Designing a minibinder for the terminase small subunit

Our target is the terminase small subunit, with this sequence: MRKTVNEQAEEILKKAEAFGVDKNFFFITTFRRYMVQLKILNELESAIKNDGVLVTKEYVKGRKNIYSHPAIQDYNRTTDSANKTVSTLMKIISRFSSDDNSSAEEDPLLKLINGGEDNEK

The binder starts out with this sequence: ESAAKKALKAAKKAAKKGGSGALLVIYRAFQIINDDDDDDDEEEKAEMIEEVLDLADELHDSQ

Structure prediction before any mutation:
């Protein structure tokens, strides 16, 4: 897990550098959020490693019940959030990496050209 | 000087300089500090992590 996550994070950064997105404000801010998520995941993994994935509680006299470590649920939730953040990082790279991708969708220049369409033909 | 402290120094320098590649240096420092399971001083590790996260904040302010 730790090795794979580190490889993914560096690949994202190298892709952003290759496309000139690593200086983009939204990319930096989103990547910082990803770093916080990775810190949280590491702390949760350490807690589970130290305590084990199963904990024993005795709510009824003479009977022990086995439960998942509480950090496991938080770990799964944080993993899901980190995966969404990775998706967002890739969207940011894609959106800001191509100088041709703005020709049709939200291009204010296209609206301006449409407003002056009588001058070309 | 520990690998973590050297990495934090490099991250501080990269954040001050800014530009392309600075975030990668900051992330590598973060990884070295965050991945250090042998550190007996957990409070110092946490402080270094917060410093690295603050460097990422400073980086986007300088861009």
């Amino acid at each position: 897990m730790r090795k794979t996550v580190n490889e993914q994070a560096e690949e994202i950064l190298k892709k952003a550098e290759a496309f000139g997105v690593d200086k983009n404000f939204f990319f930096i801010t989103t990547f910082r959020r990803y770093m916080v998520q990775l810190k949280i995941l590491n702390e949760l993994e350490s807690a589970i490693k130290n305590d084990g994935v199963l904990v024993t509680k005795e709510y009824v006299k003479g009977r022990k019940n086995i439960y998942s470590h509480p950090a496991i649920q938080d770990y799964n939730r944080t993993t899901d959030s980190a995966n969404k953040t990775v998706s967002t990082l890739m969207k940011i790279i894609s959106r800001f990496s191509s100088d041709d991708n703005s020709s049709a969708e939200e291009d204010p220049l296209l609206k301006l050209i449409n407003g002056g369409e009588d001058n070309e033909k | 000087e520990s690998a973590a402290k050297k990495a934090l120094k490099a991250a501080k320098k990269a954040a001050k300089k800014g530009g392309s590649g600075a975030l990668l240096v900051i992330y590598r420092a973060f990884q070295i500090i965050n991945d250090d399971d042998d550190d007996d001083d957990e409070e110092e590790k946490a402080e270094m992590i917060e410093e690295v996260l603050d460097l990422a904040d400073e980086l986007h302010d300088s861009q």

Every structure and every effect on binding described here is predicted by computation rather than measured.

We begin with two changes in the binder's second helix, Phe30Gln and Asn34Leu. Phe30 rests against the target's Met35, Leu38 and Lys39, and Asn34 makes a backbone hydrogen bond with its Asn42. With these changes, predicted binding suffers badly. No reliable bound arrangement emerges, plausibly because polar glutamine covers a greasy patch poorly, although the change at 34 may contribute. The starting design remains the parent sequence, the best so far and the one we build on.

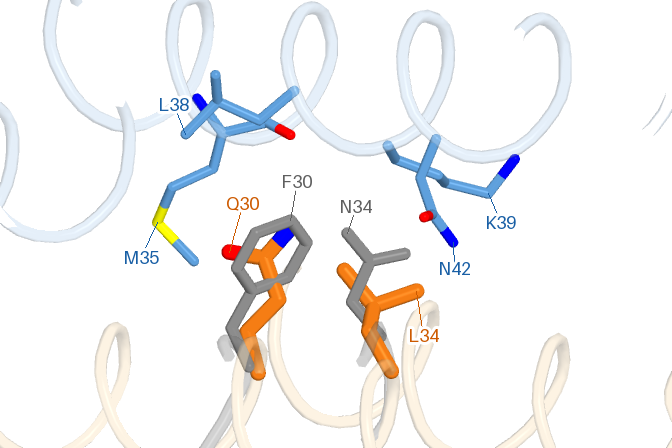
Phe30Gln and Asn34Leu are laid onto the parent's pose, with old side chains gray, new ones orange, and target Met35, Leu38, Lys39 and Asn42 blue. Only one of the repeated predictions is pictured each time, with dashes for its possible hydrogen bonds; the description keeps to bonds found in a majority of the models.

The next candidate combines Phe30Leu, at that same patch, with Lys45His in the third helix, where the lysine only grazes the target's Asn42. The predicted outlook for binding is strongly negative, and the binder finds no convincing placement. Leucine is still hydrophobic, so the ring's size and flat shape may matter, but we cannot separate that from the histidine's effect.

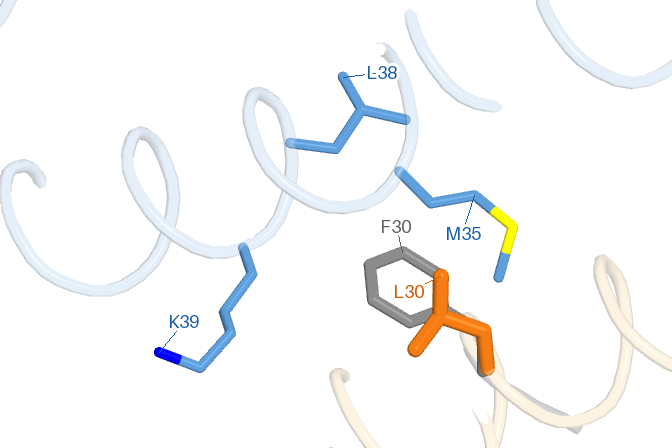
Phe30Leu is laid onto the parent's pose beside target Met35, Leu38 and Lys39.

Now take Leu24Trp and His60Tyr. Leu24 lies against the target's Glu10 and Leu13, and His60 against its Phe25 and Ile28. The modeled complex suggests that binding is about the same as for the parent sequence. Tryptophan keeps both neighbors and reaches the target's Lys14, while tyrosine keeps Phe25 but loses Ile28. Gains and losses may simply cancel, and neither change is kept.

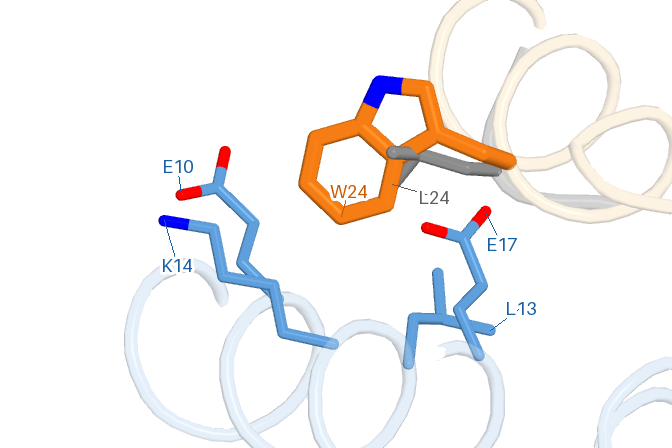
Leu24Trp is shown with target Glu10, Leu13, Lys14 and Glu17.

Leu24Met comes next, together with Asp57Gln. Leu24 touches the target's Glu10 and Leu13, as we saw, and Asp57 forms a salt bridge with its Arg32. Put simply, the pair is predicted to make the binder stick much less tightly. We have no dependable structure to inspect. Removing the negative charge opposite Arg32 is a reasonable suspect, though the more flexible methionine could also cost something.

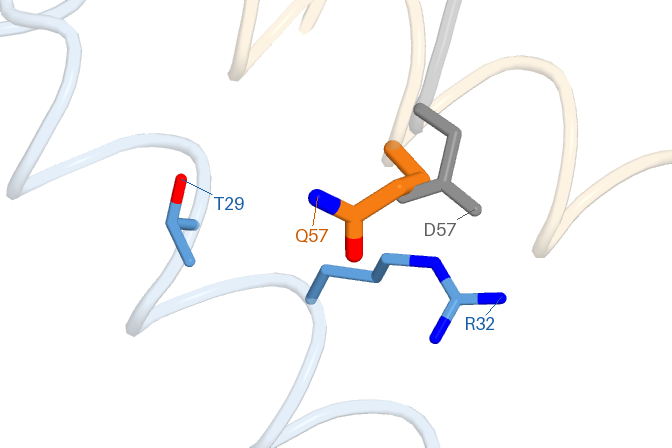
Asp57Gln is laid onto the parent's pose near target Thr29 and Arg32.

Consider Arg28His with Phe30Val. The binder's Arg28 makes a salt bridge with the target's Glu10 while sitting near its like-charged Lys14, and Phe30 covers the patch around the target's Met35. If the binder is changed this way, we expect it to bind far less strongly. The complex is too uncertain to read, but histidine probably gives up the salt bridge, and valine is both short and poorly suited to a helix.

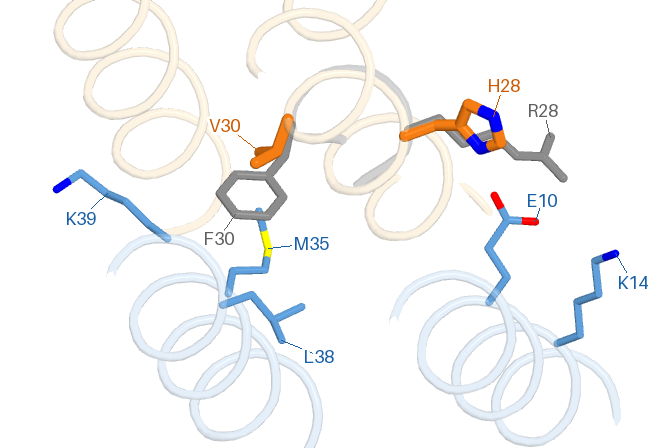
Arg28His and Phe30Val are laid onto the parent's pose with target Glu10, Lys14, Met35, Leu38 and Lys39.

We move to the binder's third helix for Ala56Val and Leu59Phe. Ala56 touches the target's Arg32, and Leu59 its Ile28. Swap these in and we end up with a much stronger predicted binder. Val56 reaches the target's Met35 as well as Arg32, while Phe59 stays on Ile28. Elsewhere, the binder's Tyr27 gains the target's Leu38 and its Asp35 hydrogen bonds to the target's Asn6, although binder Gly21 and Leu23 lose their contacts with target Asp22 and Ile28, respectively. The extra bulk probably fills spare room, but this candidate alone cannot tell us which change matters. Both go into the new parent sequence.

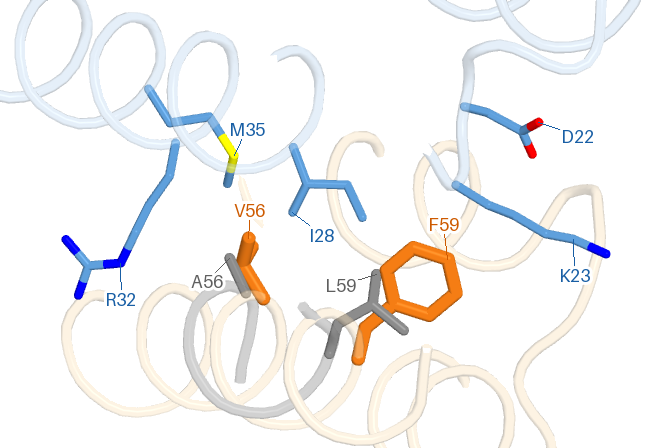
Ala56Val and Leu59Phe are shown with target Ile28, Arg32 and Met35.

On that background we try Phe30Leu and Ile49Arg. Both original residues touch the target's Lys39, and Phe30 also covers its Met35 and Leu38. As for predicted binding, it suffers heavily, and no trustworthy complex appears. Leucine again removes the ring, and arginine brings a positive charge toward a lysine, so either could be responsible.

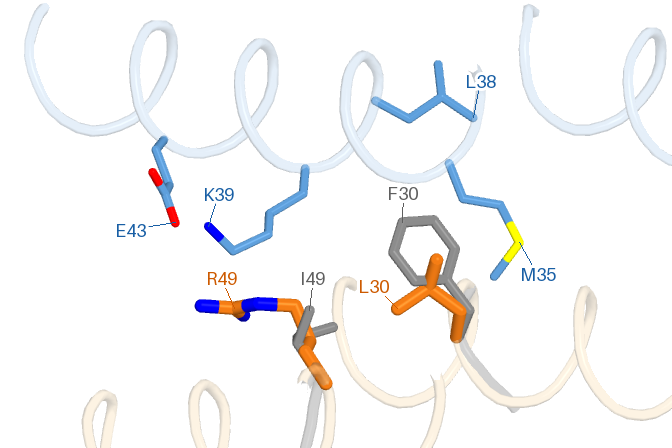
Phe30Leu and Ile49Arg are laid onto the parent's pose by target Met35, Leu38, Lys39 and Glu43.

The following candidate has Ala15Val and Phe59Leu. Ala15, in the binder's first helix, has no lasting contact with the target, while Phe59 leans on the target's Ile28. The binding outlook is likely neutral in the prediction, so the parent sequence stands. Val15 stays out of the interface, Leu59 only brushes Ile28, and the binder's Ser20 and Gly21 regain hydrogen bonds to the target's Asp22. Notice that we have undone half of the earlier pair at little apparent cost, which points to Val56 as the likelier source of that gain.

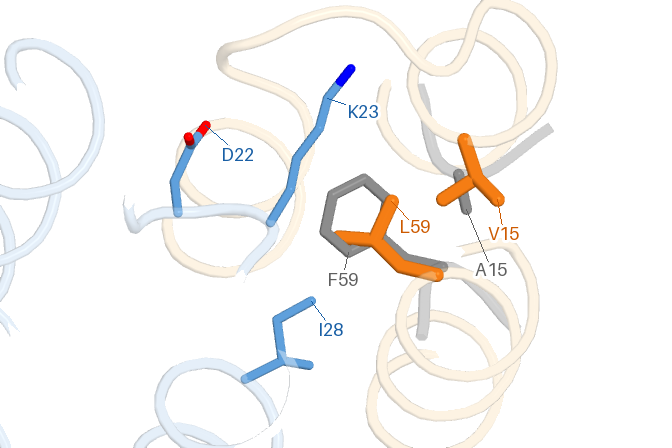
Phe59Leu and Ala15Val are shown with target Asp22, Lys23 and Ile28.

Now come Asp57Ser and Phe59Tyr, at the residues that pair with the target's Arg32 and rest on its Ile28. The modeled complex suggests that these changes loosen binding relative to the parent sequence. Serine hydrogen bonds to Arg32, the binder's Asp54 picks up a salt bridge to that arginine, and tyrosine still meets Ile28. The rearranged pairing may be a poor substitute for Asp57, though the tyrosine's added hydroxyl could also be unwelcome.

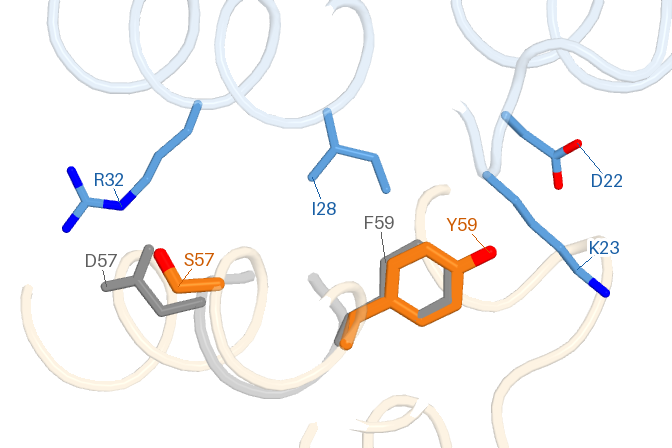
Asp57Ser and Phe59Tyr appear with target Asp22, Lys23, Ile28 and Arg32.

Next we pair Asn34Tyr with Phe59Val. These sit far apart on the interface, Asn34 against the target's Asn42 and Phe59 against its Ile28. In plain terms, the binder is predicted to hold on far less tightly. Its position on the target is unresolved, so we can only guess that tyrosine crowds one site or that valine falls short at the other.

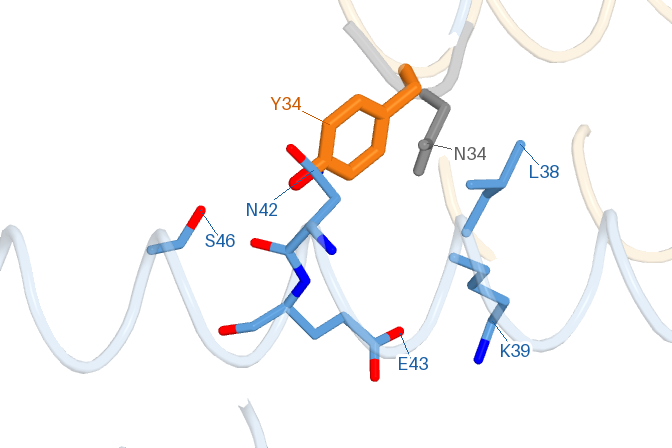
Asn34Tyr is laid onto the parent's pose among target Leu38, Lys39, Asn42, Glu43 and Ser46.

Let us turn to Gly21His and Leu23Arg. In the parent sequence, the loop residue Gly21 makes a backbone hydrogen bond with the target's Glu17, and Leu23 nestles against its Leu13 and Phe27. If we make these changes, the binder is expected to bind much more weakly. There is no clear bound structure. Burying a charge among hydrophobic residues is usually costly, and the loop may also need glycine's small size and freedom.

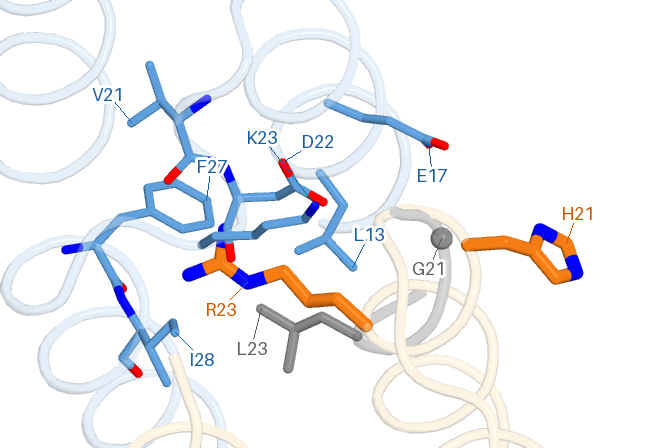
Gly21His and Leu23Arg are laid onto the parent's pose near target Leu13, Glu17, Asp22 and Phe27.

Another candidate introduces two arginines, Ser20Arg and Ile49Arg. Ser20 lightly touches the target's Glu17, Asp22 and Lys23, and Ile49 lies along its Lys39. Swap them in and the computed result is a far weaker binder. Yet Arg20 contacts Glu17 and hydrogen bonds to its backbone, and Arg49 still meets Lys39, so the contacts alone do not explain the drop. Repulsion between Arg49 and Lys39 is one possibility, consistent with both candidates carrying Ile49Arg.

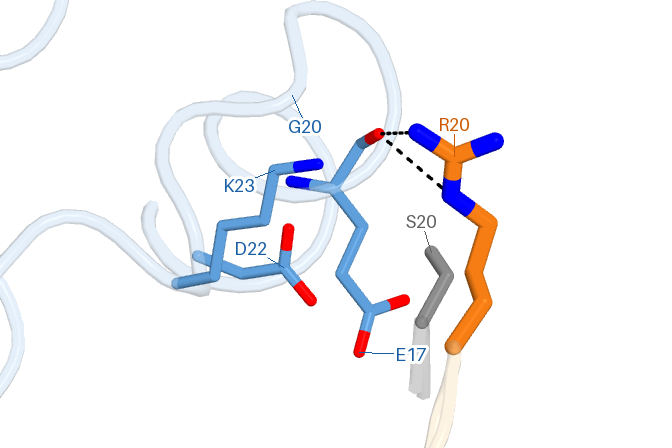
Ser20Arg is shown with target Glu17, Gly20, Asp22 and Lys23.

What about Tyr27Arg with Val56Met? The binder's Tyr27 hydrogen bonds to the target's Asn6 and sits among its Ala9, Glu10, Leu13, Phe31 and Leu38, while Val56 touches its Arg32 and Met35. Here predicted binding suffers greatly, and the binder cannot be placed with any assurance. Arginine is probably a poor match for that largely hydrophobic surface, and methionine may be too long for the space that valine fills.

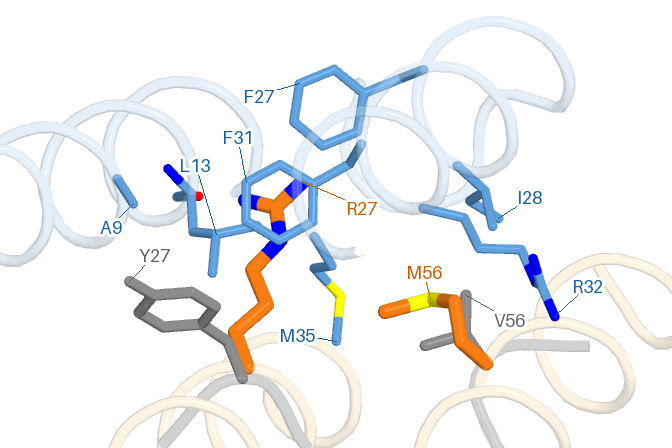
Tyr27Arg and Val56Met are laid onto the parent's pose with target Ala9, Leu13, Phe31, Arg32 and Met35.

Then we have Gly21Pro and Phe59Asn, changing the glycine that bonds to the target's Glu17 and the ring that covers its Ile28. The computed outlook for binding is very unfavorable. Proline barely reaches Glu17, and asparagine only skims the target's Asp22, Lys23 and Ile28. Proline restricts the loop and has no backbone amide hydrogen to donate, while asparagine offers little hydrophobic surface, so both may contribute.

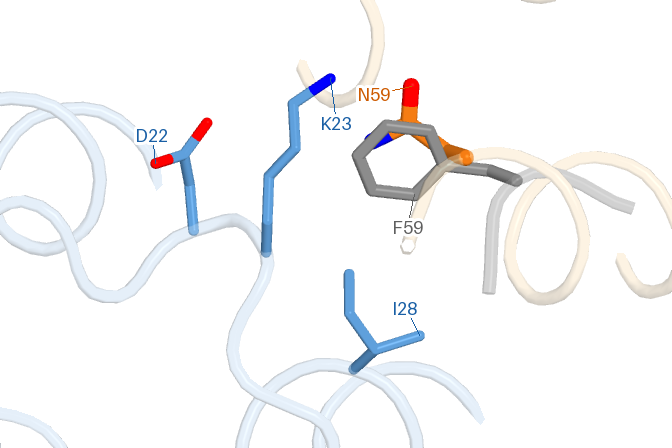
Phe59Asn appears beside target Asp22, Lys23 and Ile28.

Now look at Ser20Glu and Tyr27Phe. Ser20 hovers near the target's Glu17, Asp22 and Lys23, and Tyr27 bonds to its Asn6 from the hydrophobic patch around Leu13 and Phe31. The modeled complex suggests essentially unchanged binding, and we keep the parent sequence. Glu20 makes no steady contact. The binder's Phe27 loses the hydrogen bond but adds the target's Met35, and its Gln31 gains a hydrogen bond to the target's Glu10. The hydroxyl seems dispensable, although the two changes could be offsetting each other.

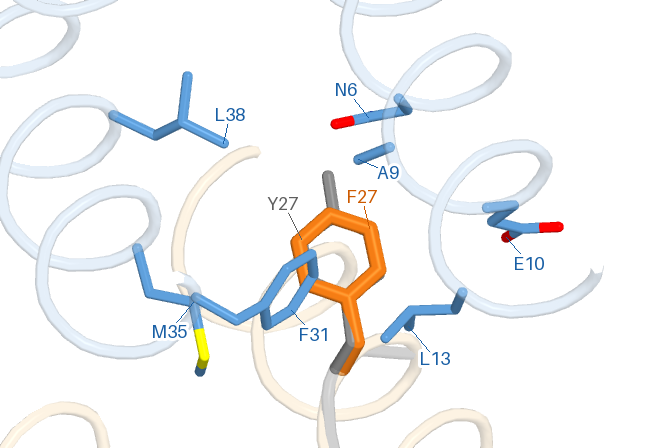
Tyr27Phe is shown among target Asn6, Ala9, Leu13, Phe31, Met35 and Leu38.

We also try Tyr27Phe with Leu24Arg. Tyr27 occupies the patch just described, and Leu24 touches the target's Glu10, Leu13 and Lys14. Put simply, this pair is predicted to make the binder stick more tightly, and both changes are kept. Arg24 stays against Leu13 and forms a salt bridge with the target's Glu17, while the new ring contacts its Ala9, Leu13, Phe31, Met35 and Leu38. The binder's Gly21 switches from the target's Glu17 back to Asp22, and its Asp37 regains a salt bridge with the target's Arg2. Arginine probably suits this spot because its carbon chain covers a leucine while its tip reaches an acid, though we never see it without Tyr27Phe.

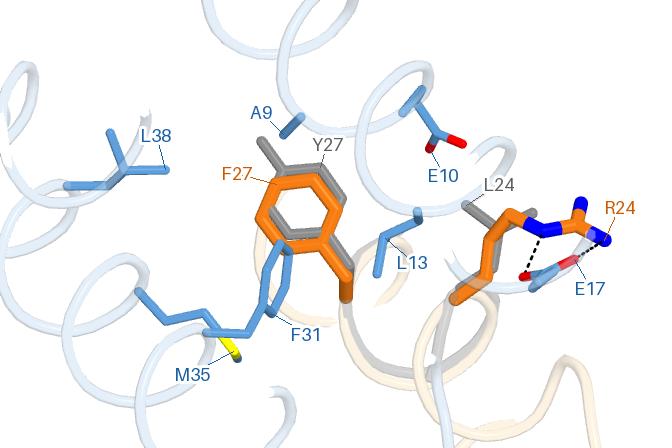
Leu24Arg and Tyr27Phe are shown with target Ala9, Leu13, Glu17, Phe31, Met35 and Leu38.

That candidate is the best overall. It carries Leu24Arg, Tyr27Phe, Ala56Val and Leu59Phe, its interface is modeled with confidence, and its predicted binding is far better than that of the starting design.

Here is its sequence: ESAAKKALKAAKKAAKKGGSGALRVIFRAFQIINDDDDDDDEEEKAEMIEEVLDLVDEFHDSQ

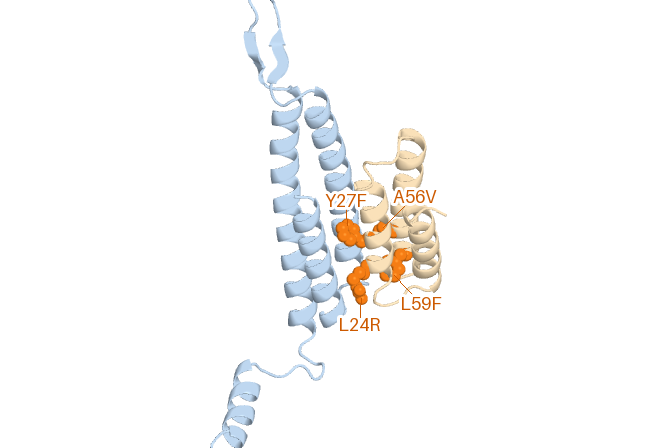
The whole final complex shows the target in pale blue and the binder in pale orange, with side chains that differ from the start as orange spheres.

So what does this target want from a binder? The predictions favor a hydrophobic center, with the binder's Leu23 and aromatic rings at 27 and 30 covering the target's Leu13, Phe31, Met35 and Leu38. From the third helix, they favor Ile49 along the target's Lys39, Leu53 and a compact valine at 56 against its Arg32 and Met35, and phenylalanine or leucine at 59 near its Ile28. Around that center they favor complementary charges, with the binder's Arg24, Asp37 and Asp57 facing the target's Glu17, Arg2 and Arg32, respectively. The best design also keeps Gly21 and Asn34, which hydrogen bond to the target's Asp22 and Asn42.

The cautions are inferences, because every change comes with a partner. Still, the predictions argue against giving up the binder's ring at 30, putting arginine at 23, 27 or 49, removing the charge at 57, shrinking 59 to valine or asparagine, or replacing Gly21 or Asn34. They favor keeping the center snug and nonpolar, and placing charges at its edge where an opposite charge is within reach.